# Changing an antibody Fv against YsaB

The target is YsaB, an uncharacterized lipoprotein from Escherichia coli O157:H7. All structures and binding effects here are computed, not observed.

Target sequence: CSTPSPVQKAQRVKVDPLRSLNMEALCKDQAAKRYNTGEQKIDVTAFEQFQGSYEMRGYTFRKEQFVCSFDADGHFLHLSMR

Starting design: VH: QVQLVQSGAEVKKPGSSVKVSCKASGYTKKGFVASWVRQAPGQGLEYLGYILTKWGLTNYNEKFKGRVTITADKSTSTAYMELSSLRSEDTAVYYCARLGYSPYKGQSFDVWGQGTMVTVSS VL: DVVMTQSPLSLPVTLGQPASISCRSSQSLLDYLGNNLLNWFQQRPGQSPRRLIYKASNRDSGVPDRFSGSGSGTDFTLKISRVEAEDVGVYYCMQSKTPPHTFGQGTKLEIK

This is the structural model for those sequences.
Amino acid sequence: CSTPSPVQKAQRVKVDPLRSLNMEALCKDQAAKRYNTGEQKIDVTAFEQFQGSYEMRGYTFRKEQFVCSFDADGHFLHLSMR
Amino acid sequence: QVQLVQSGAEVKKPGSSVKVSCKASGYTKKGFVASWVRQAPGQGLEYLGYILTKWGLTNYNEKFKGRVTITADKSTSTAYMELSSLRSEDTAVYYCARLGYSPYKGQSFDVWGQGTMVTVSS
Amino acid sequence: DVVMTQSPLSLPVTLGQPASISCRSSQSLLDYLGNNLLNWFQQRPGQSPRRLIYKASNRDSGVPDRFSGSGSGTDFTLKISRVEAEDVGVYYCMQSKTPPHTFGQGTKLEIK
């Protein structure tokens, strides 16, 4: 084996702040639709960068947890319920 | 409804540093984008950088070659801009501005602070 | 960096007459959503800048309808249909598509 593959560790996020605002807006919109609520009731609390992807994690006002996944360019991929 | 209030005017010597504050009044959720723009006497507007306070993400104008540092204190809703190695050419009014964003309005500086005059002289 | 070029840089205008300011960018300001990320600001003497127009053509709240913006891609125009005394000041275009955000040189509007 060559050098060991890194365990997928969250790296310090190195994305442009404006792109991150677009990503958060998309995530909140998707969560609001999925949980049939308003965006003002969605809170994104974590933002992590991985090799080839990004994740934003959050909660609804009812403490329902979700994860938004994005590709390396910041395009929304999917929302998963946790 | 949001207002940006900046710290007072400063007189500095060449080679020193200045740190200007910008406090957002009114309720701001757990972050905002604080941008810094300057204007030398009789001159136009020049972007320095911004910070998204929620995640601590920054963007700097490379023209300043690391002389500018932008930070924030979320507990006080205050952003800071520090410019080091001051030169006489840095004499300007320094503005903070909120970078408003929405999918429908795009991004733009929608709220401006009152400005802080920084004078660099021997 | 995206270069923003305004013309004219000085614009003397007779009260009640129209005024037109041109802004050209060195790169297209269309984003992937089809928005033109071009903004216009007014700076009255002794005041902070104030946003007039966002997304090339949308007036900000409280901006009189005599102000209008047009253009797409790389060529943009701010028009004032009837200049009033309160319109004296410097007008800047700014692109907000690609950091570093860059401004035009400014156009000083004065009453003849």

Numbering is sequential along each chain, and binder residues are labelled heavy or light.

The starting design sits mainly on its heavy chain. In CDR-H2, heavy Tyr50 and Asn59 hydrogen-bond to target Asp16, while heavy Lys54 forms a salt bridge with target Glu24. Heavy Trp55 lies along the target strand from Val44 to Phe47. Heavy Val33, Leu52, Leu99, Tyr101 and Gln107 together cover a helical patch containing target Pro17, Leu18 and Leu21.

## Step 1. Heavy Tyr50Leu/Leu57Ile

Placed in the starting design, heavy Tyr50Leu/Leu57Ile shifts predicted binding unfavorably. Heavy Leu50 still meets target Leu18, but loses Pro17 and has no hydroxyl for Asp16. Heavy Ile57 keeps target Pro17 while giving up Val13 and Phe47, and the pose moves. Either set of losses could explain the drop.

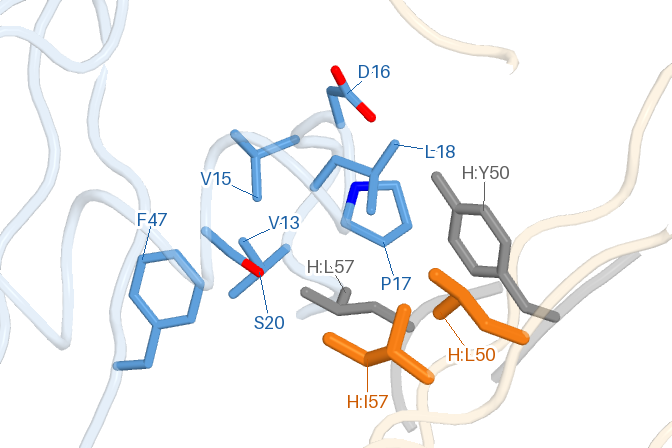
Heavy Tyr50Leu/Leu57Ile near target Val13, Asp16, Pro17, Leu18 and Phe47, with old side chains gray, new ones orange and target residues blue. These views use one predicted model apiece and draw its polar contacts as dashes; the description keeps to bonds found in a majority of the models.

## Step 2. Heavy Lys54Leu/Thr58Ile, light Tyr32Ser

According to the model, heavy Lys54Leu/Thr58Ile with light Tyr32Ser likely diminishes binding greatly. No reliable pose emerges, so the new contacts are unknown. Heavy Thr58 and light Tyr32 only graze the target beforehand. Suspicion therefore falls on heavy position 54, where leucine cannot pair with target Glu24.

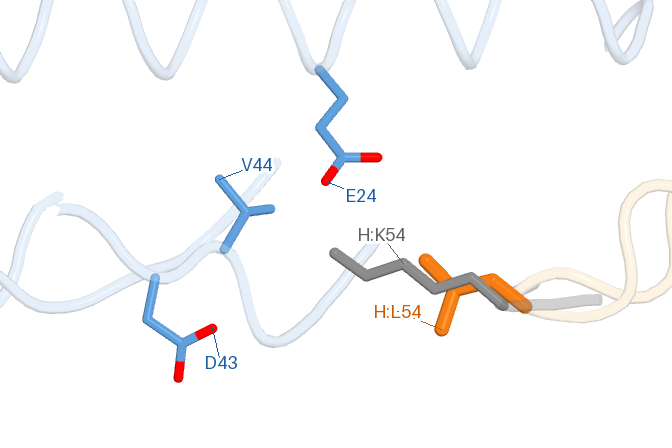
Heavy Lys54Leu beside target Glu24, Asp43 and Val44.

## Step 3. Heavy Lys29Phe/Lys30Thr

With heavy Lys29Phe/Lys30Thr, predicted affinity falls. Neither CDR-H1 position touches the target consistently, before or after. Elsewhere, hydrogen bonds appear and heavy Leu57 leaves target Pro17. The contacts offer no clear explanation.

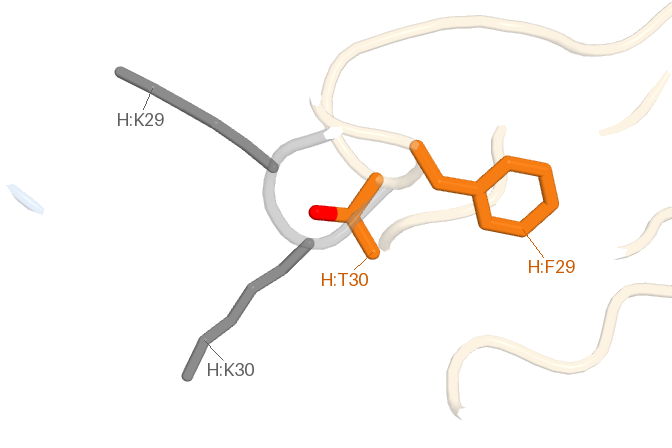
Heavy Lys29Phe/Lys30Thr, with the old binder overlaid on the new pose and no target residue close enough to draw.

## Step 4. Heavy Lys54Gln/Gln107Trp

Modelled binding after heavy Lys54Gln/Gln107Trp: reduced. Heavy Gln54 preserves the lysine's hydrogen bond to the backbone of target Val44 but, being neutral, loses the Glu24 salt bridge. Heavy Trp107 reaches target Leu21 as well as Leu18, while the pose shifts and heavy Tyr101 loses target Leu21. Lost charge and added bulk are both plausible causes.

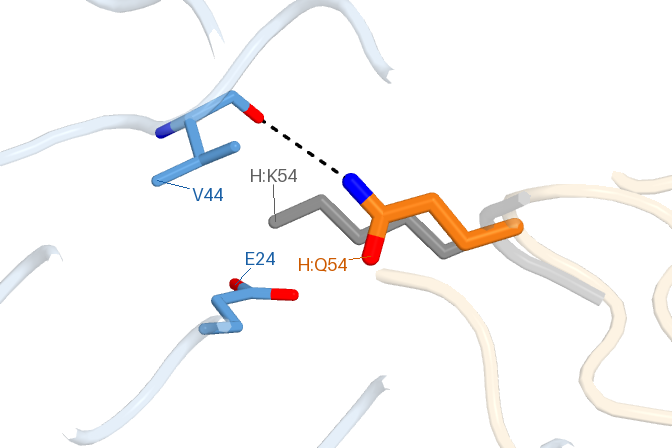
Heavy Lys54Gln near target Glu24 and Val44, with the old binder overlaid on the new pose.

## Step 5. Heavy Leu57Tyr/Pro103Tyr

As a result of heavy Leu57Tyr/Pro103Tyr, much predicted affinity is lost, and the complex cannot be placed with confidence. Beforehand, heavy Leu57 fits among target Val13, Pro17 and Phe47, and heavy Pro103 brushes target Ala25. Tyrosine may be too large at either site.

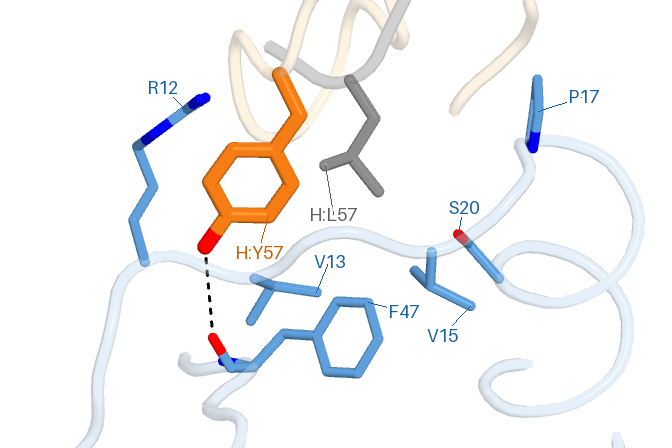
Heavy Leu57Tyr among target Val13, Pro17 and Phe47.

## Step 6. Heavy Lys29Thr/Lys54Ile

Heavy Lys29Thr/Lys54Ile leaves the computed hold on the target far looser. Heavy position 29 stays out of contact. Heavy Ile54 keeps none of the lysine's links to target Glu24 and Val44, and heavy Trp55 also loses target Val44. This again suggests that the site needs a long, positively charged side chain. The starting design remains the current lead.

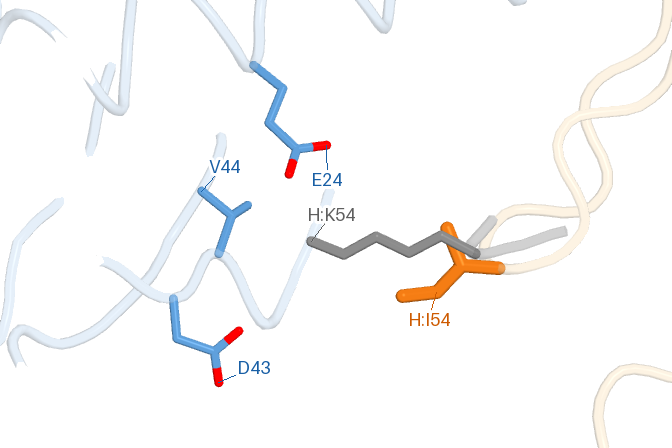
Heavy Lys54Ile with target Glu24, Asp43 and Val44.

## Step 7. Heavy Leu52Tyr/Thr58Ile/Pro103Leu

Placed in the current lead, heavy Leu52Tyr/Thr58Ile/Pro103Leu shifts predicted binding favorably. Heavy Tyr52 retains the leucine's contact with target Pro17 and Leu21 and adds a hydrogen bond to Glu24. Heavy Leu103 settles against target Ala25, Leu26 and Asp29, a surface that proline scarcely reaches. Heavy position 58 still only skims target Pro17.

The new bond and broader packing probably help, though their contributions cannot be separated. All three changes are carried forward.

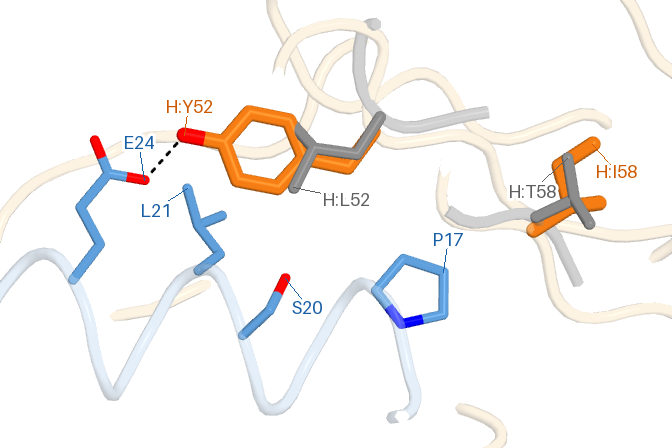
Heavy Leu52Tyr/Thr58Ile near target Pro17, Leu21 and Glu24.

## Step 8. Light Leu33Trp/Pro99Met

The model suggests that light Leu33Trp/Pro99Met diminishes binding. Light Trp33 picks up target Leu26, but light Met99 fits against target Asp16 and Leu18 less closely than proline. Heavy Tyr50, Tyr52 and Leu57 also lose some packing, which may outweigh the added contact.

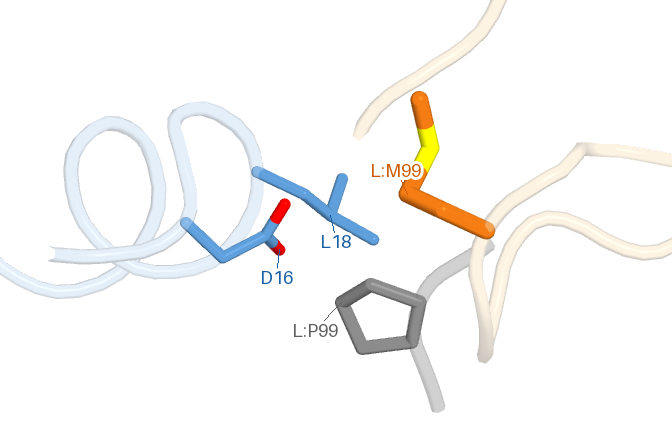
Light Pro99Met beside target Asp16 and Leu18.

## Step 9. Heavy Trp55Met/Gly100Val, light Pro99Arg

With heavy Trp55Met/Gly100Val and light Pro99Arg, expected affinity falls sharply. In the current lead, heavy Trp55 spans target Val44 to Phe47 and hydrogen-bonds to Glu24; methionine keeps only Val44. Heavy position 100 remains marginal. Light Arg99 gains a salt bridge to target Asp16 but brings positive charge near target Arg19. Both the missing indole ring and this repulsion may contribute.

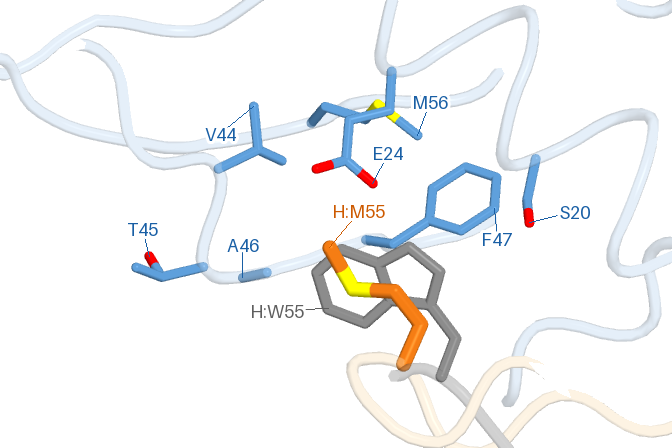
Heavy Trp55Met with target Glu24 and Val44 through Phe47.

## Step 10. Heavy Gln107Ala, light Tyr32Asn

Modelled binding after heavy Gln107Ala with light Tyr32Asn: improved. Yet both changes remove contacts. Heavy Ala107 gives up a hydrogen bond to the backbone of target Leu18 and most packing with Leu18 and Leu21, while light Asn32 loses target His75.

Heavy Tyr101 now meets target Leu18 and hydrogen-bonds to Asn22, so smaller neighbors may let it seat better. This design becomes the current lead.

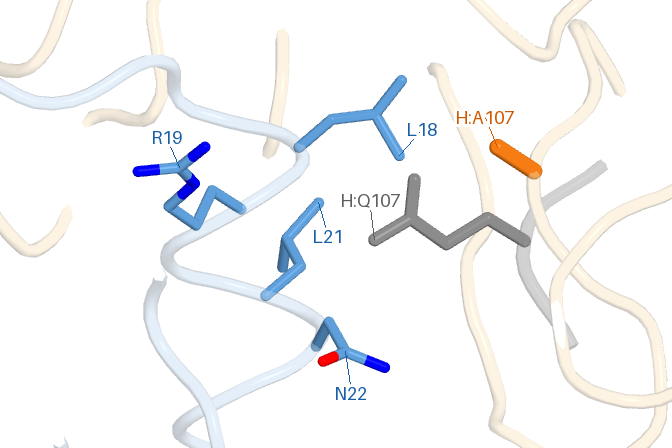
Heavy Gln107Ala near target Leu18, Leu21 and Asn22.

## Step 11. Heavy Asn59Arg/Tyr101Glu

Heavy Asn59Arg/Tyr101Glu results in a loss of predicted affinity. Heavy Arg59 trades a hydrogen bond with target Asp16 for a salt bridge. Heavy Glu101, however, only grazes target Leu21, whereas tyrosine covers Leu18, Leu21, Asn22 and Ala25. A carboxylate probably suits this largely nonpolar face poorly.

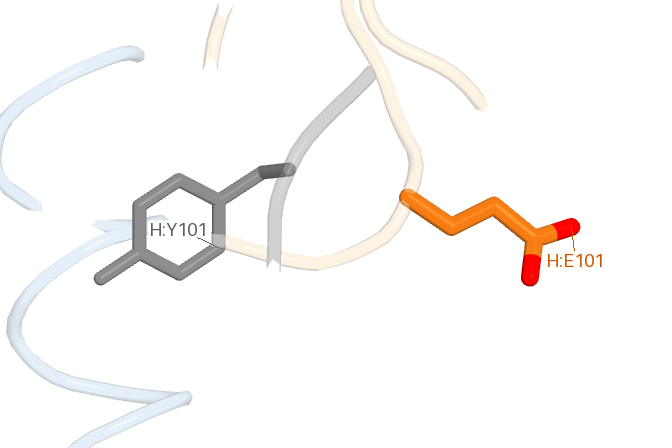
Heavy Tyr101Glu, with the old binder overlaid on the new pose and no target residue near enough to show.

## Step 12. Light Pro99Asn/His101Phe

Light Pro99Asn/His101Phe leaves the computed hold about as it was. Light Asn99 gains a hydrogen bond to target Asp16 as heavy Tyr50 loses its own. Likewise, light Phe101 gains packing on target Leu18 as heavy Tyr101 loses it. The exchanges appear to cancel, and neither change is kept.

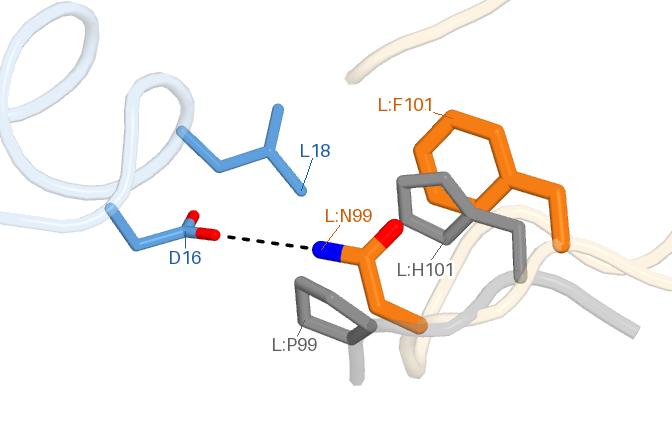
Light Pro99Asn/His101Phe beside target Asp16 and Leu18.

## Step 13. Light Asn58Ser/Thr98Gln

Added to the current lead, light Asn58Ser/Thr98Gln shifts predicted binding slightly for the better. Neither position engages the target steadily, before or after, and heavy Asn59 loses packing on target Pro17. The contacts do not explain this small gain. Both changes are carried forward.

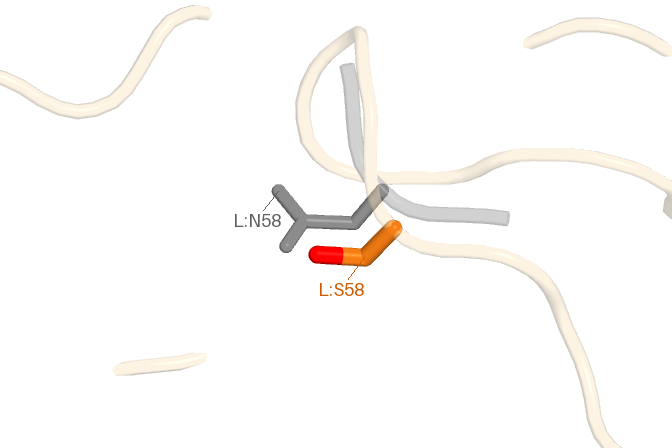
Light Asn58Ser, with no target residue close enough to draw.

## Step 14. Heavy Ile58Val/Ala107Pro, light Gln98Lys

By the model's account, heavy Ile58Val/Ala107Pro with light Gln98Lys likely has little effect on binding. Heavy Val58 stays peripheral, and light Lys98 makes no lasting contact. Heavy Pro107 gains packing on target Leu18 while heavy Tyr101 loses it, and heavy Leu57 trades target Val13 for Gln11. Gains and losses seem to balance, and the current lead stands.

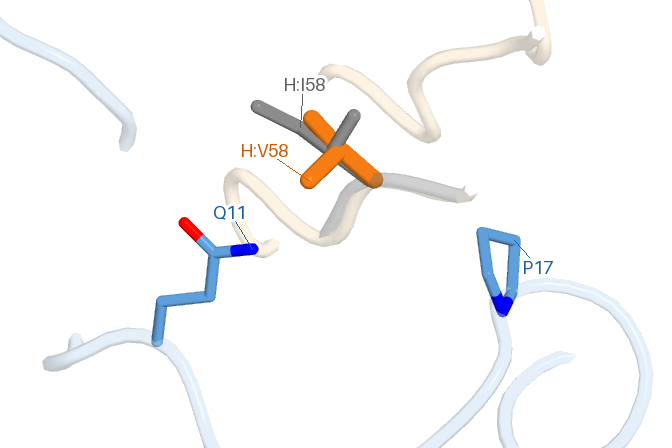
Heavy Ile58Val near target Gln11 and Pro17, with the old binder overlaid on the new pose.

## Step 15. Heavy Lys30Thr/Val33Ala

With heavy Lys30Thr/Val33Ala, predicted affinity falls. Heavy Thr30 merely brushes target Asp43, and the shorter heavy Ala33 hardly reaches target Leu21, where valine rests. Heavy Leu57 also loses target Phe47, and heavy Asn59 its bond to target Asp16. Thinner packing may be responsible. Neither change is kept.

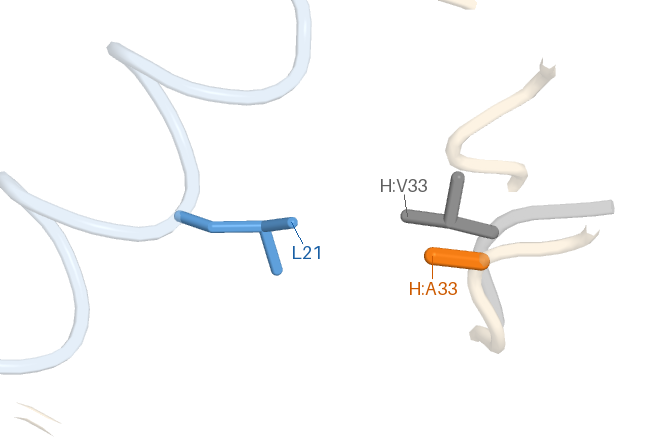
Heavy Val33Ala beside target Leu21.

## The final design

The best design is the lead from step 13, predicted to bind far better than the start, with a confidently modelled interface. It carries heavy Leu52Tyr/Thr58Ile/Pro103Leu/Gln107Ala and light Tyr32Asn/Asn58Ser/Thr98Gln.

Final sequence: VH: QVQLVQSGAEVKKPGSSVKVSCKASGYTKKGFVASWVRQAPGQGLEYLGYIYTKWGLINYNEKFKGRVTITADKSTSTAYMELSSLRSEDTAVYYCARLGYSLYKGASFDVWGQGTMVTVSS VL: DVVMTQSPLSLPVTLGQPASISCRSSQSLLDNLGNNLLNWFQQRPGQSPRRLIYKASSRDSGVPDRFSGSGSGTDFTLKISRVEAEDVGVYYCMQSKQPPHTFGQGTKLEIK

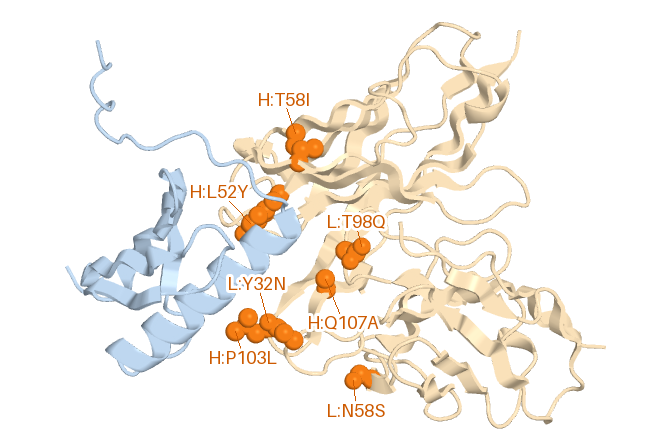
The final complex, with the target pale blue, the binder pale orange and side chains that differ from the start as orange spheres.

## What YsaB wants from a binder

Every step combines changes, so preferences at single positions are inferences.

The predictions favor a heavy-chain interface that covers the target's nonpolar helical surface and bonds to the polar residues around it. Tyrosines at heavy positions 50, 52 and 101 do both jobs, bonding to target Asp16, Glu24 and Asn22 respectively. Heavy Lys54 supplies positive charge for target Glu24, heavy Asn59 bonds to target Asp16, and heavy Trp55 lays a broad ring on the target strand. Aliphatic heavy Val33, Leu57 and Leu103 complete the packing, with a small residue favored at heavy position 107.

They disfavor designs that neutralize heavy Lys54, strip the rings from heavy positions 50, 55 or 101, shorten heavy Val33 or reshape heavy Leu57. A new contact is expected to offer little when an established one is lost along with it.